Scientist: The target is a YCII-related domain-containing protein.

Target sequence: MGVTRAEEKTMKYLLLKHYRGAPASVNDIPMDRWEPDEVTAHVRYMNDFAARLEESGEYVDSRALSPSGTFVRSDGPGRPPVTDGPFPETKDLVAGWMLIDVDTYERALELAAELSEAPGAGGKPVREWLELRPLLGEPPTVTE

Starting nanobody, numbered sequentially: EVQLVESGGGLVQAGGSLRLSCVASGIDYILLYMAWYRQPPGNERDWVATIFDEKTRYADSVKGRFTVSRDNAKNTLYLQMNSLEPEDTATYYCWDPMNIIWGQGTLVTVSS

In silico complex, binder last:
């Protein structure tokens, strides 16, 4: 059974998890306070989730991100990059991302809600707020 | 292939010190959340310490004596063990709970 090219149109969304986003409604204990086996349970949930999406063709890619990063700007041509700006521990830093490829916006919402059920401290669902962002355009073209 | 390899174990007299290393190879990421566990002879594996970024936590039995640290440039996790006691005798393992990877272990024997 082959998929026809008439059903090629799907929508890509970036699912974003944040370190300091909106408070979780149920389980607001931060991950640095979890026991290692609780972290592993969370990761297994994420891996199982990604595996199911890969089987359905809805998974594109995902990675977890450091709780800290370097903010960089230009100071003009030929000048060193400027990196001494604020590093806001209280700002909404991305903790991880997953790129999904789905048929409908409603499917994207369903997947985000399912991901929000990942277990956290005490094995209880985190029920954290996840941000769903549609892509704006095609990937950059890379020339030889 | 990602591997965690511990080293620095050995025989030490009570009251002595050792520094264990856990080197990660084959990774393209930083070691953010790492843990040390130990398995005393004939017993189950017990949690020793965790490090998440700059935040550390320790089991009560080692608090004040052990210090975990990390060198991201070398992909290495450390466990500095001071004031060692015979009860610290165990095989020590590093654990990456975020990637679900155990090291092979390094044996520490503390003589009285």
């Amino acid at each position: 059974m082959g998929v026809t090219r008439a059903e090629e149109k799907t929508m890509k969304y970036l699912l974003l998890k944040h370190y300091r986003g909106a408070p979780a409604s149920v389980n607001d204990i931060p991950m640095d306070r979890w026991e290692p086996d609780e972290v592993t349970a969370h990761v297994r949930y994420m891996n199982d989730f990604a595996a199911r999406l890969e089987e359905s063709g809805e998974y594109v890619d995902s990675r977890a991100l450091s709780p800290s990063g370097t903010f960089v700007r230009s100071d003009g041509p030929g000048r060193p990059p400027v990196t001494d700006g604020p590093f806001p521990e209280t700002k909404d830093l991305v903790a991880g991302w997953m790129l999904i490829d789905v048929d409908t916006y409603e499917r994207a919402l369903e997947l985000a809600a399912e991901l929000s059920e990942a277990p956290g401290a005490g094995g209880k669902p985190v029920r954290e707020w996840l941000e769903l962002r549609p892509l704006l355009g095609e990937p950059p073209t890379v020339t030889e | 292939e990602v591997q965690l390899v511990e080293s620095g174990g050995g025989l030490v007299q009570a009251g002595g010190s050792l520094r264990l290393s856990c080197v990660a190879s084959g990774i393209d990421y930083i070691l953010l959340y790492m843990a040390w566990y130990r398995q005393p002879p004939g017993n189950e594996r017990d949690w020793v310490a965790t490090i998440f970024d700059e935040k550390t936590r320790y089991a009560d039995s080692v608090k004040g004596r052990f210090t975990v640290s990390r060198d991201n440039a070398k992909n290495t996790l450390y466990l500095q063990m001071n004031s060692l006691e015979p009860e610290d005798t165990a095989t020590y393992y590093c654990w990456d709970p975020m990637n679900i990877i155990w090291g092979q272990g390094t044996l520490v024997t503390v003589s009285s």

Colleague: All structures and binding effects here are computed, and none has been measured.

Scientist: What does Pro97Arg do? This CDR3 proline lies against the target's Pro36 and Val39, and its backbone hydrogen-bonds to Thr40.

Colleague: The mutant is expected to be a much weaker binder, with no reliable placement on the target. A long, charged side chain probably fits poorly against that largely nonpolar stretch of helix.

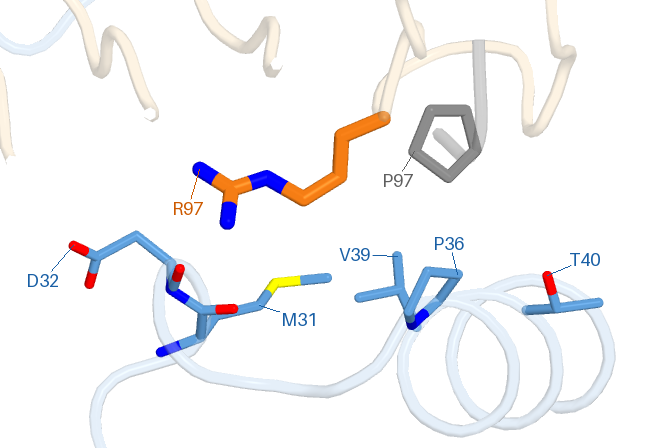
Pro97Arg near target Pro36, Val39 and Thr40, with the old side chain gray, the new one orange and target residues blue. Here and below, any dashes link polar atoms that lie close in one sampled model; the text goes by what most predictions agree on, which may be fewer bonds.

Scientist: And Ile30Thr+Phe52Ser+Ile100Ala? Ile30 in CDR1 grazes the target's Ser66, Phe52 in CDR2 covers Met31 and Asp32, and Ile100 in CDR3 meets Thr40 and Val43.

Colleague: Computed binding goes down sharply, and no dependable pose emerges. Shrinking three hydrophobic side chains may remove too much contact, though no single swap can be blamed.

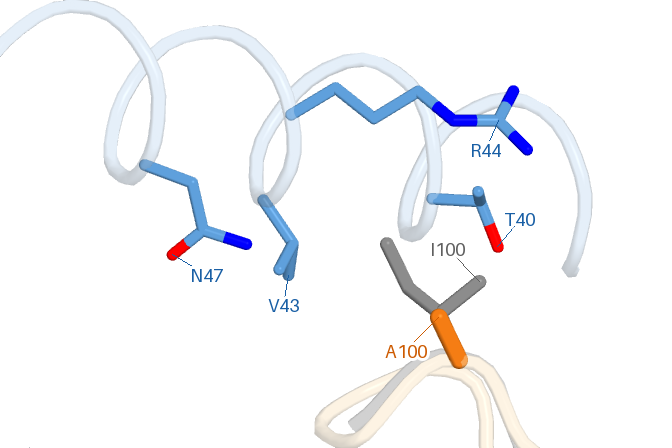
Ile100Ala overlaid on the parent's pose, near target Thr40, Val43, Arg44 and Asn47.

Scientist: What about Asp28Ile+Ala35Val+Arg57Asn? In CDR1, Asp28 forms a salt bridge with the target's Arg63, and Ala35 brushes Pro36. Arg57 in CDR2 pairs with Glu35 and hydrogen-bonds to the Trp34 backbone.

Colleague: By the model, this mutant is far less likely to bind, and its position is uncertain. Removing the charges behind two salt bridges is a plausible cause.

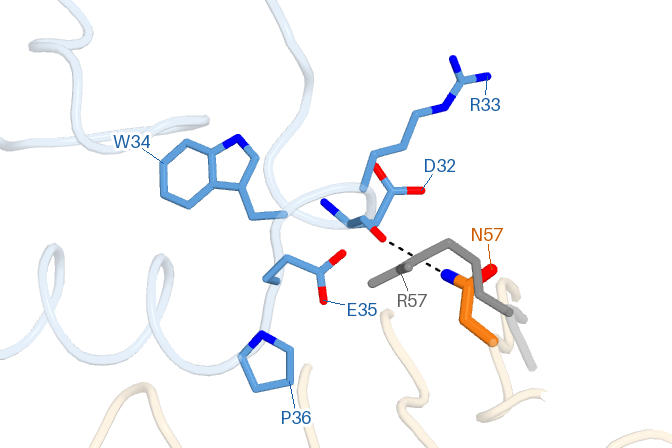
Arg57Asn beside target residues Asp32 through Pro36.

Scientist: How does Phe52Ser+Trp95Leu+Pro97Val fare? Phe52 and Pro97 have the contacts already described, and Trp95 in CDR3 rests on the target's Thr40.

Colleague: The modelled interaction gets stronger, so this becomes the parent sequence. The nanobody shifts: Leu95 sits against target Val43, Ser52 just reaches Asp32, and Val97 skims Met31 and Val39. In the framework, Tyr37 now packs against and hydrogen-bonds to target Thr40, and Glu44 forms a salt bridge with Arg44.

CDR1 gives up three contacts: Asp28 with target Arg63, Leu32 with Pro67, and Tyr33 with the Trp34 backbone. Removing two bulky rings may let the framework settle against the helix, but the credit belongs to the three swaps together.

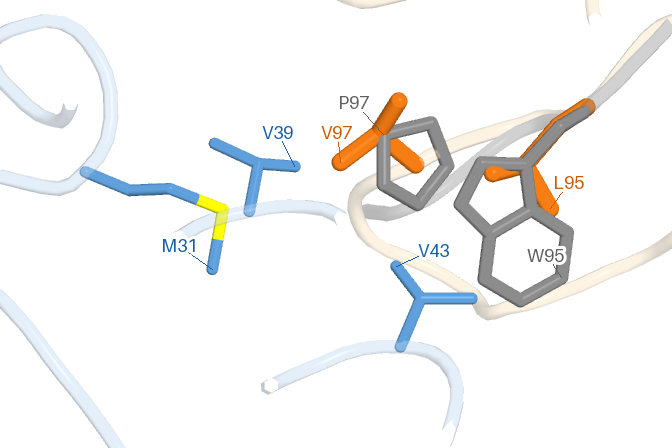
Pro97Val and Trp95Leu near target Met31, Val39 and Val43, with the earlier binder overlaid on the new pose.

Scientist: What happens with Ile100Ala alone? Ile100 now leans on the target's Val43 and Met46.

Colleague: Computed binding falls a long way. Ala100 makes only glancing contact with target Val43 and Asn47, and the nanobody's Glu44 loses its salt bridge. In this sequence, isoleucine's bulk may help steady the pose.

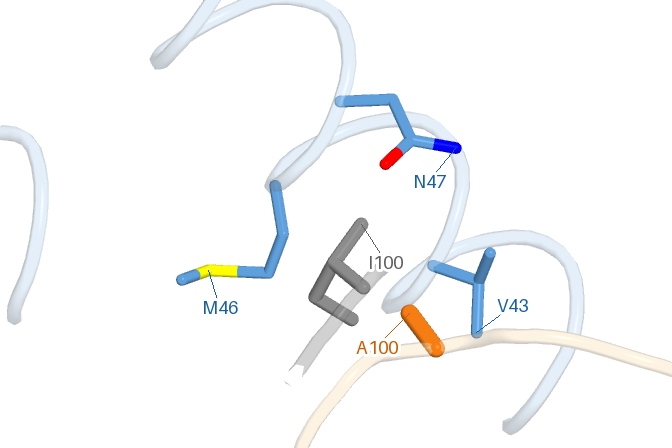
Ile100Ala beside target Val43, Met46 and Asn47.

Scientist: And Ile100Gln, at that same contact with Val43 and Met46?

Colleague: A much weaker binder is expected, and the model cannot place it with confidence. Glutamine has length, but its polar amide is probably a poor partner for those two hydrophobic residues.

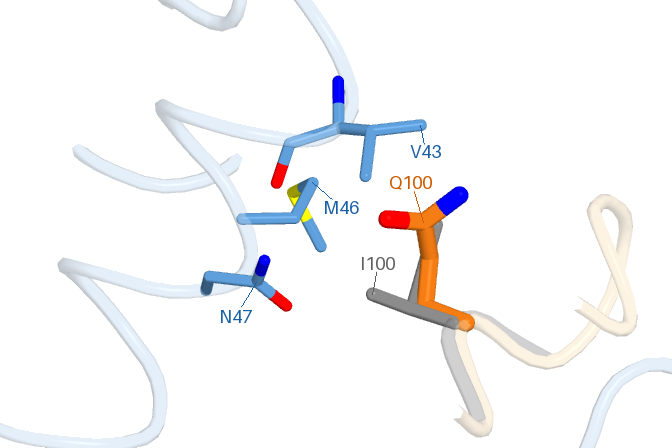
Ile100Gln overlaid on the parent's pose, near target Val43, Met46 and Asn47.

Scientist: What does Leu95Val do, given that Leu95 touches the target's Val43?

Colleague: The modelled interaction gets weaker. Val95 has no consistent contact with the target. It is still hydrophobic, but being one carbon shorter, it apparently cannot span the gap.

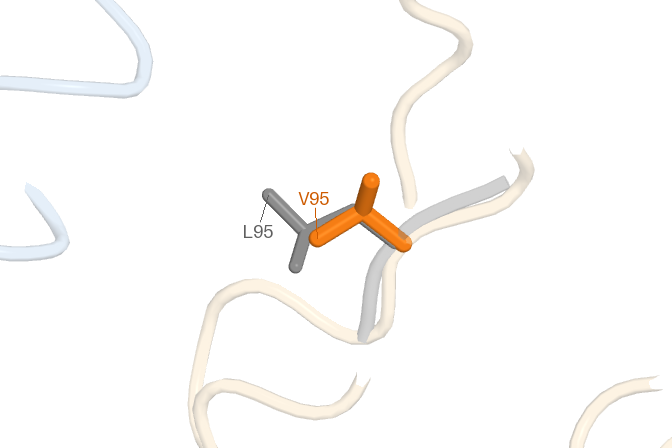
Leu95Val, with the earlier binder overlaid on the new pose and no target residue near enough to draw.

Scientist: How about Glu54Asp+Leu95Trp+Val97Pro? Glu54 in CDR2 has no stable contact, Leu95 meets the target's Val43, and Val97 lightly touches Met31 and Val39.

Colleague: Binding becomes far less likely, by the model, and the pose is unresolved. Restoring the original CDR3 residues while keeping Ser52 may disrupt the shifted arrangement, although an effect of Asp54 cannot be excluded.

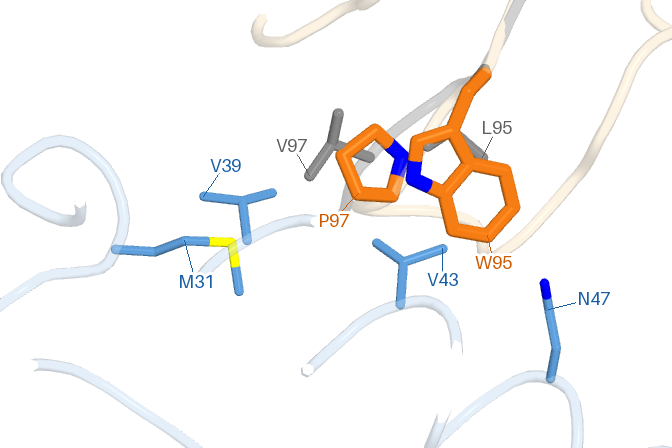
Val97Pro and Leu95Trp overlaid on the parent's pose, near target Met31, Val39, Val43 and Asn47.

Scientist: What about Thr50Asp? This CDR2 threonine began against the target's Pro36 but has no steady contact in the parent sequence.

Colleague: Computed binding goes up, and the swap is carried forward. Asp50 makes no steady contact either. Elsewhere, the nanobody's Ser52 settles against target Asp32 and its Met98 against Met31, while Arg57 loses the salt bridge to Glu35. The effect seems indirect, perhaps through repositioned loops, and the contacts don't establish how.

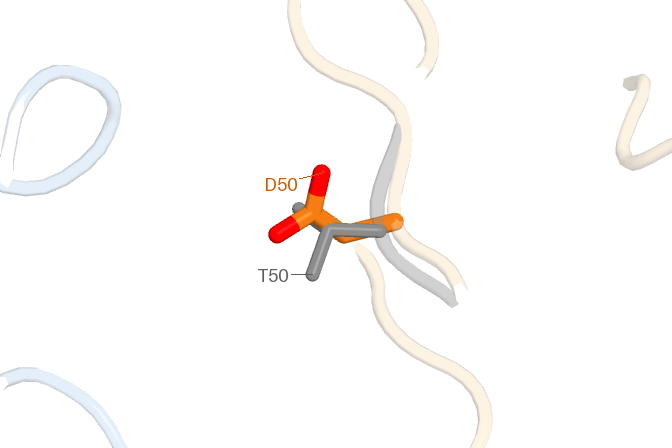
Thr50Asp, with no target residue close enough to show.

Scientist: And Tyr33Pro? That CDR1 tyrosine lies over the target's Met31 and Asp32.

Colleague: This mutant is expected to be a weaker binder. Pro33 keeps no lasting hold on the target. It lacks the broad aromatic ring that covered those residues, and it may also distort the backbone.

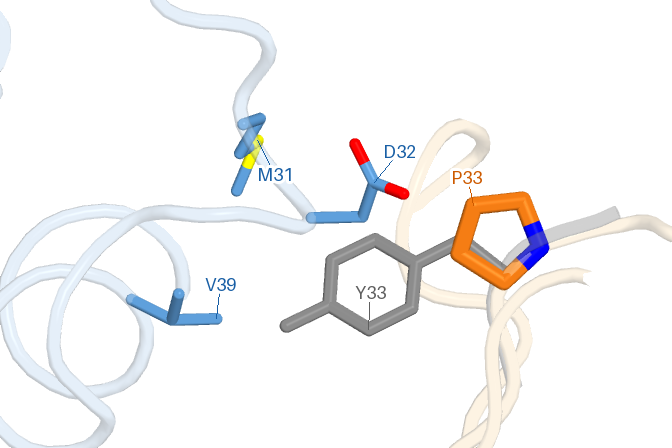
Tyr33Pro near target Met31, Asp32 and Val39.

Scientist: What does Leu95Thr do to the leucine's contact with target Val43?

Colleague: Computed binding goes down, and Thr95 finds no regular partner. Threonine is about as short as valine, so both results suggest this position needs reach.

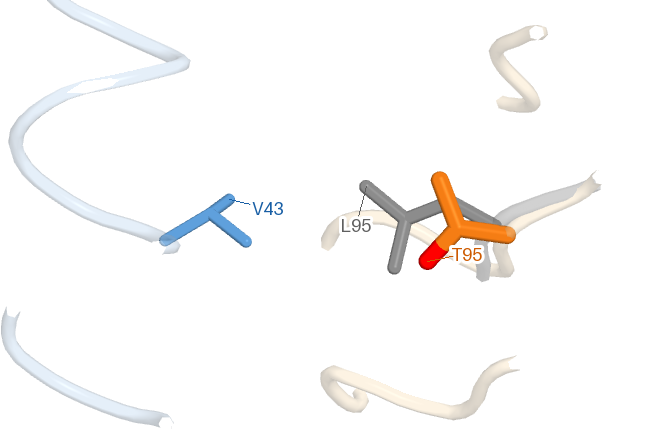
Leu95Thr with target Val43.

Scientist: How does Arg57Trp fare? Arg57 hydrogen-bonds to the target's Trp34 backbone and lies against Pro36.

Colleague: The modelled interaction gets much weaker. Trp57 only grazes target Asp32. The nanobody's Ser52 loses both its hydrogen bond and its packing with Asp32, and Met98 leaves Met31. A rigid ring probably cannot reach the backbone as arginine does, and it may push the neighbouring contacts apart.

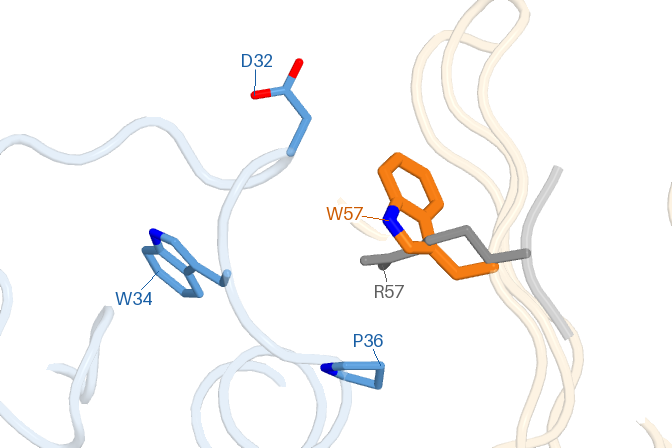
Arg57Trp near target Asp32, Trp34 and Pro36.

Scientist: And Arg57Lys, starting from the same Trp34 and Pro36 contacts?

Colleague: Predicted binding is about unchanged, so the parent sequence keeps arginine. Lys57 hydrogen-bonds to the backbone of target Asp32 instead. A flexible, positively charged donor seems to serve, whichever of the two backbone sites it finds.

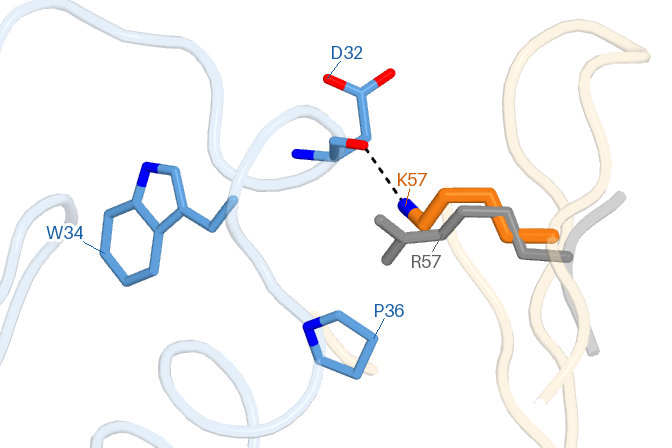
Arg57Lys near target Asp32, Trp34 and Pro36.

Scientist: What about Ile100Ala with Asp50 present? Ile100 still rests on the target's Val43 and Met46.

Colleague: Here it is expected to be a stronger binder, and it becomes the parent sequence. The Ala100 backbone hydrogen-bonds to target Asn47, and this time the nanobody's Glu44 keeps its salt bridge. Only Thr50Asp separates this mutant from the earlier single alanine swap. Perhaps Asp50 steadies the pose enough that a small side chain can bring the backbone closer without the rest slipping.

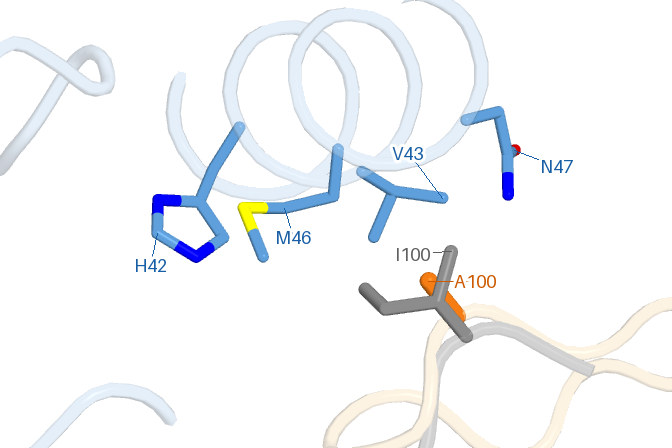
Ile100Ala near target His42, Val43, Met46 and Asn47.

Scientist: And Leu32Glu+Leu95Asn+Asn99Thr? Leu32 in CDR1 brushes the target's Ser66 and Pro67, and Leu95 meets Val43. Asn99 in CDR3 lies against Ala64 and hydrogen-bonds to its backbone.

Colleague: Computed binding drops steeply. Glu32 has no steady contact, while Asn95 and Thr99 only skim target Val43 and Ala64, respectively. The nanobody's Val97 gains packing against target Val39, but its Glu44 salt bridge goes. Losing a hydrophobic contact and a hydrogen bond together probably matters, though the swaps' shares cannot be separated.

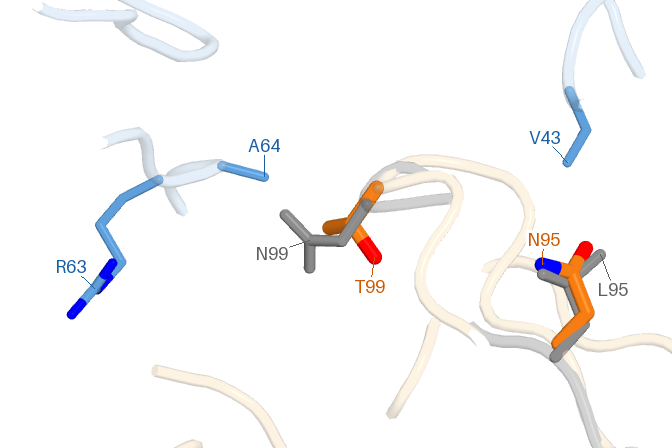
Asn99Thr and Leu95Asn near target Val43, Arg63 and Ala64.

Scientist: Which sequence comes out best overall?

Colleague: The one carrying Thr50Asp+Phe52Ser+Trp95Leu+Pro97Val+Ile100Ala. It is expected to be a much stronger binder than the start, and its interface is modelled with confidence.

Final sequence: EVQLVESGGGLVQAGGSLRLSCVASGIDYILLYMAWYRQPPGNERDWVADISDEKTRYADSVKGRFTVSRDNAKNTLYLQMNSLEPEDTATYYCLDVMNAIWGQGTLVTVSS

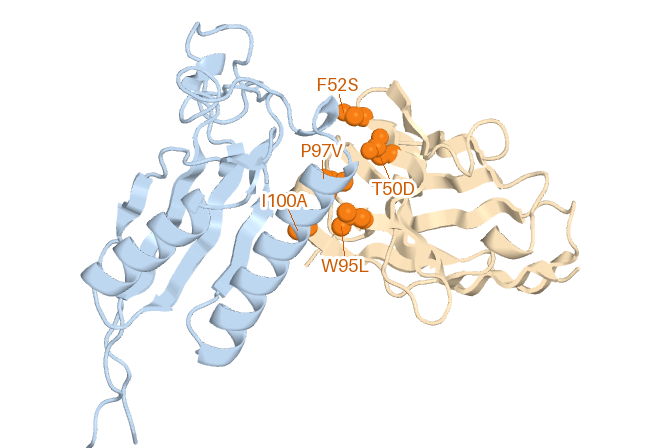
The final complex, with the target pale blue, the binder pale orange and side chains that differ from the start as orange spheres.

Scientist: So what does this target want from a binder?

Colleague: The predictions favor nonpolar cover along its helical face, supported by polar contacts. Target Met31 takes the nanobody's aromatic Tyr33 and hydrophobic Val97 and Met98. Target Pro36 takes Trp47, and Val43 takes Leu95 and Trp102.

For the polar contacts, the nanobody's Ser52 hydrogen-bonds to target Asp32, Tyr37 to Thr40, Asn99 to the Ala64 backbone, and Trp102 to Asn47. Its acidic Glu44 pairs with target Arg44. Binder position 57 suits arginine or lysine reaching the target's backbone. Alanine at 100, whose backbone also bonds to Asn47, is favored only alongside Asp50.

The predictions argue against short side chains at binder position 95, proline at 33 and tryptophan at 57. Arginine at 97 and glutamine at 100 are also disfavored, though each appears only in an earlier background.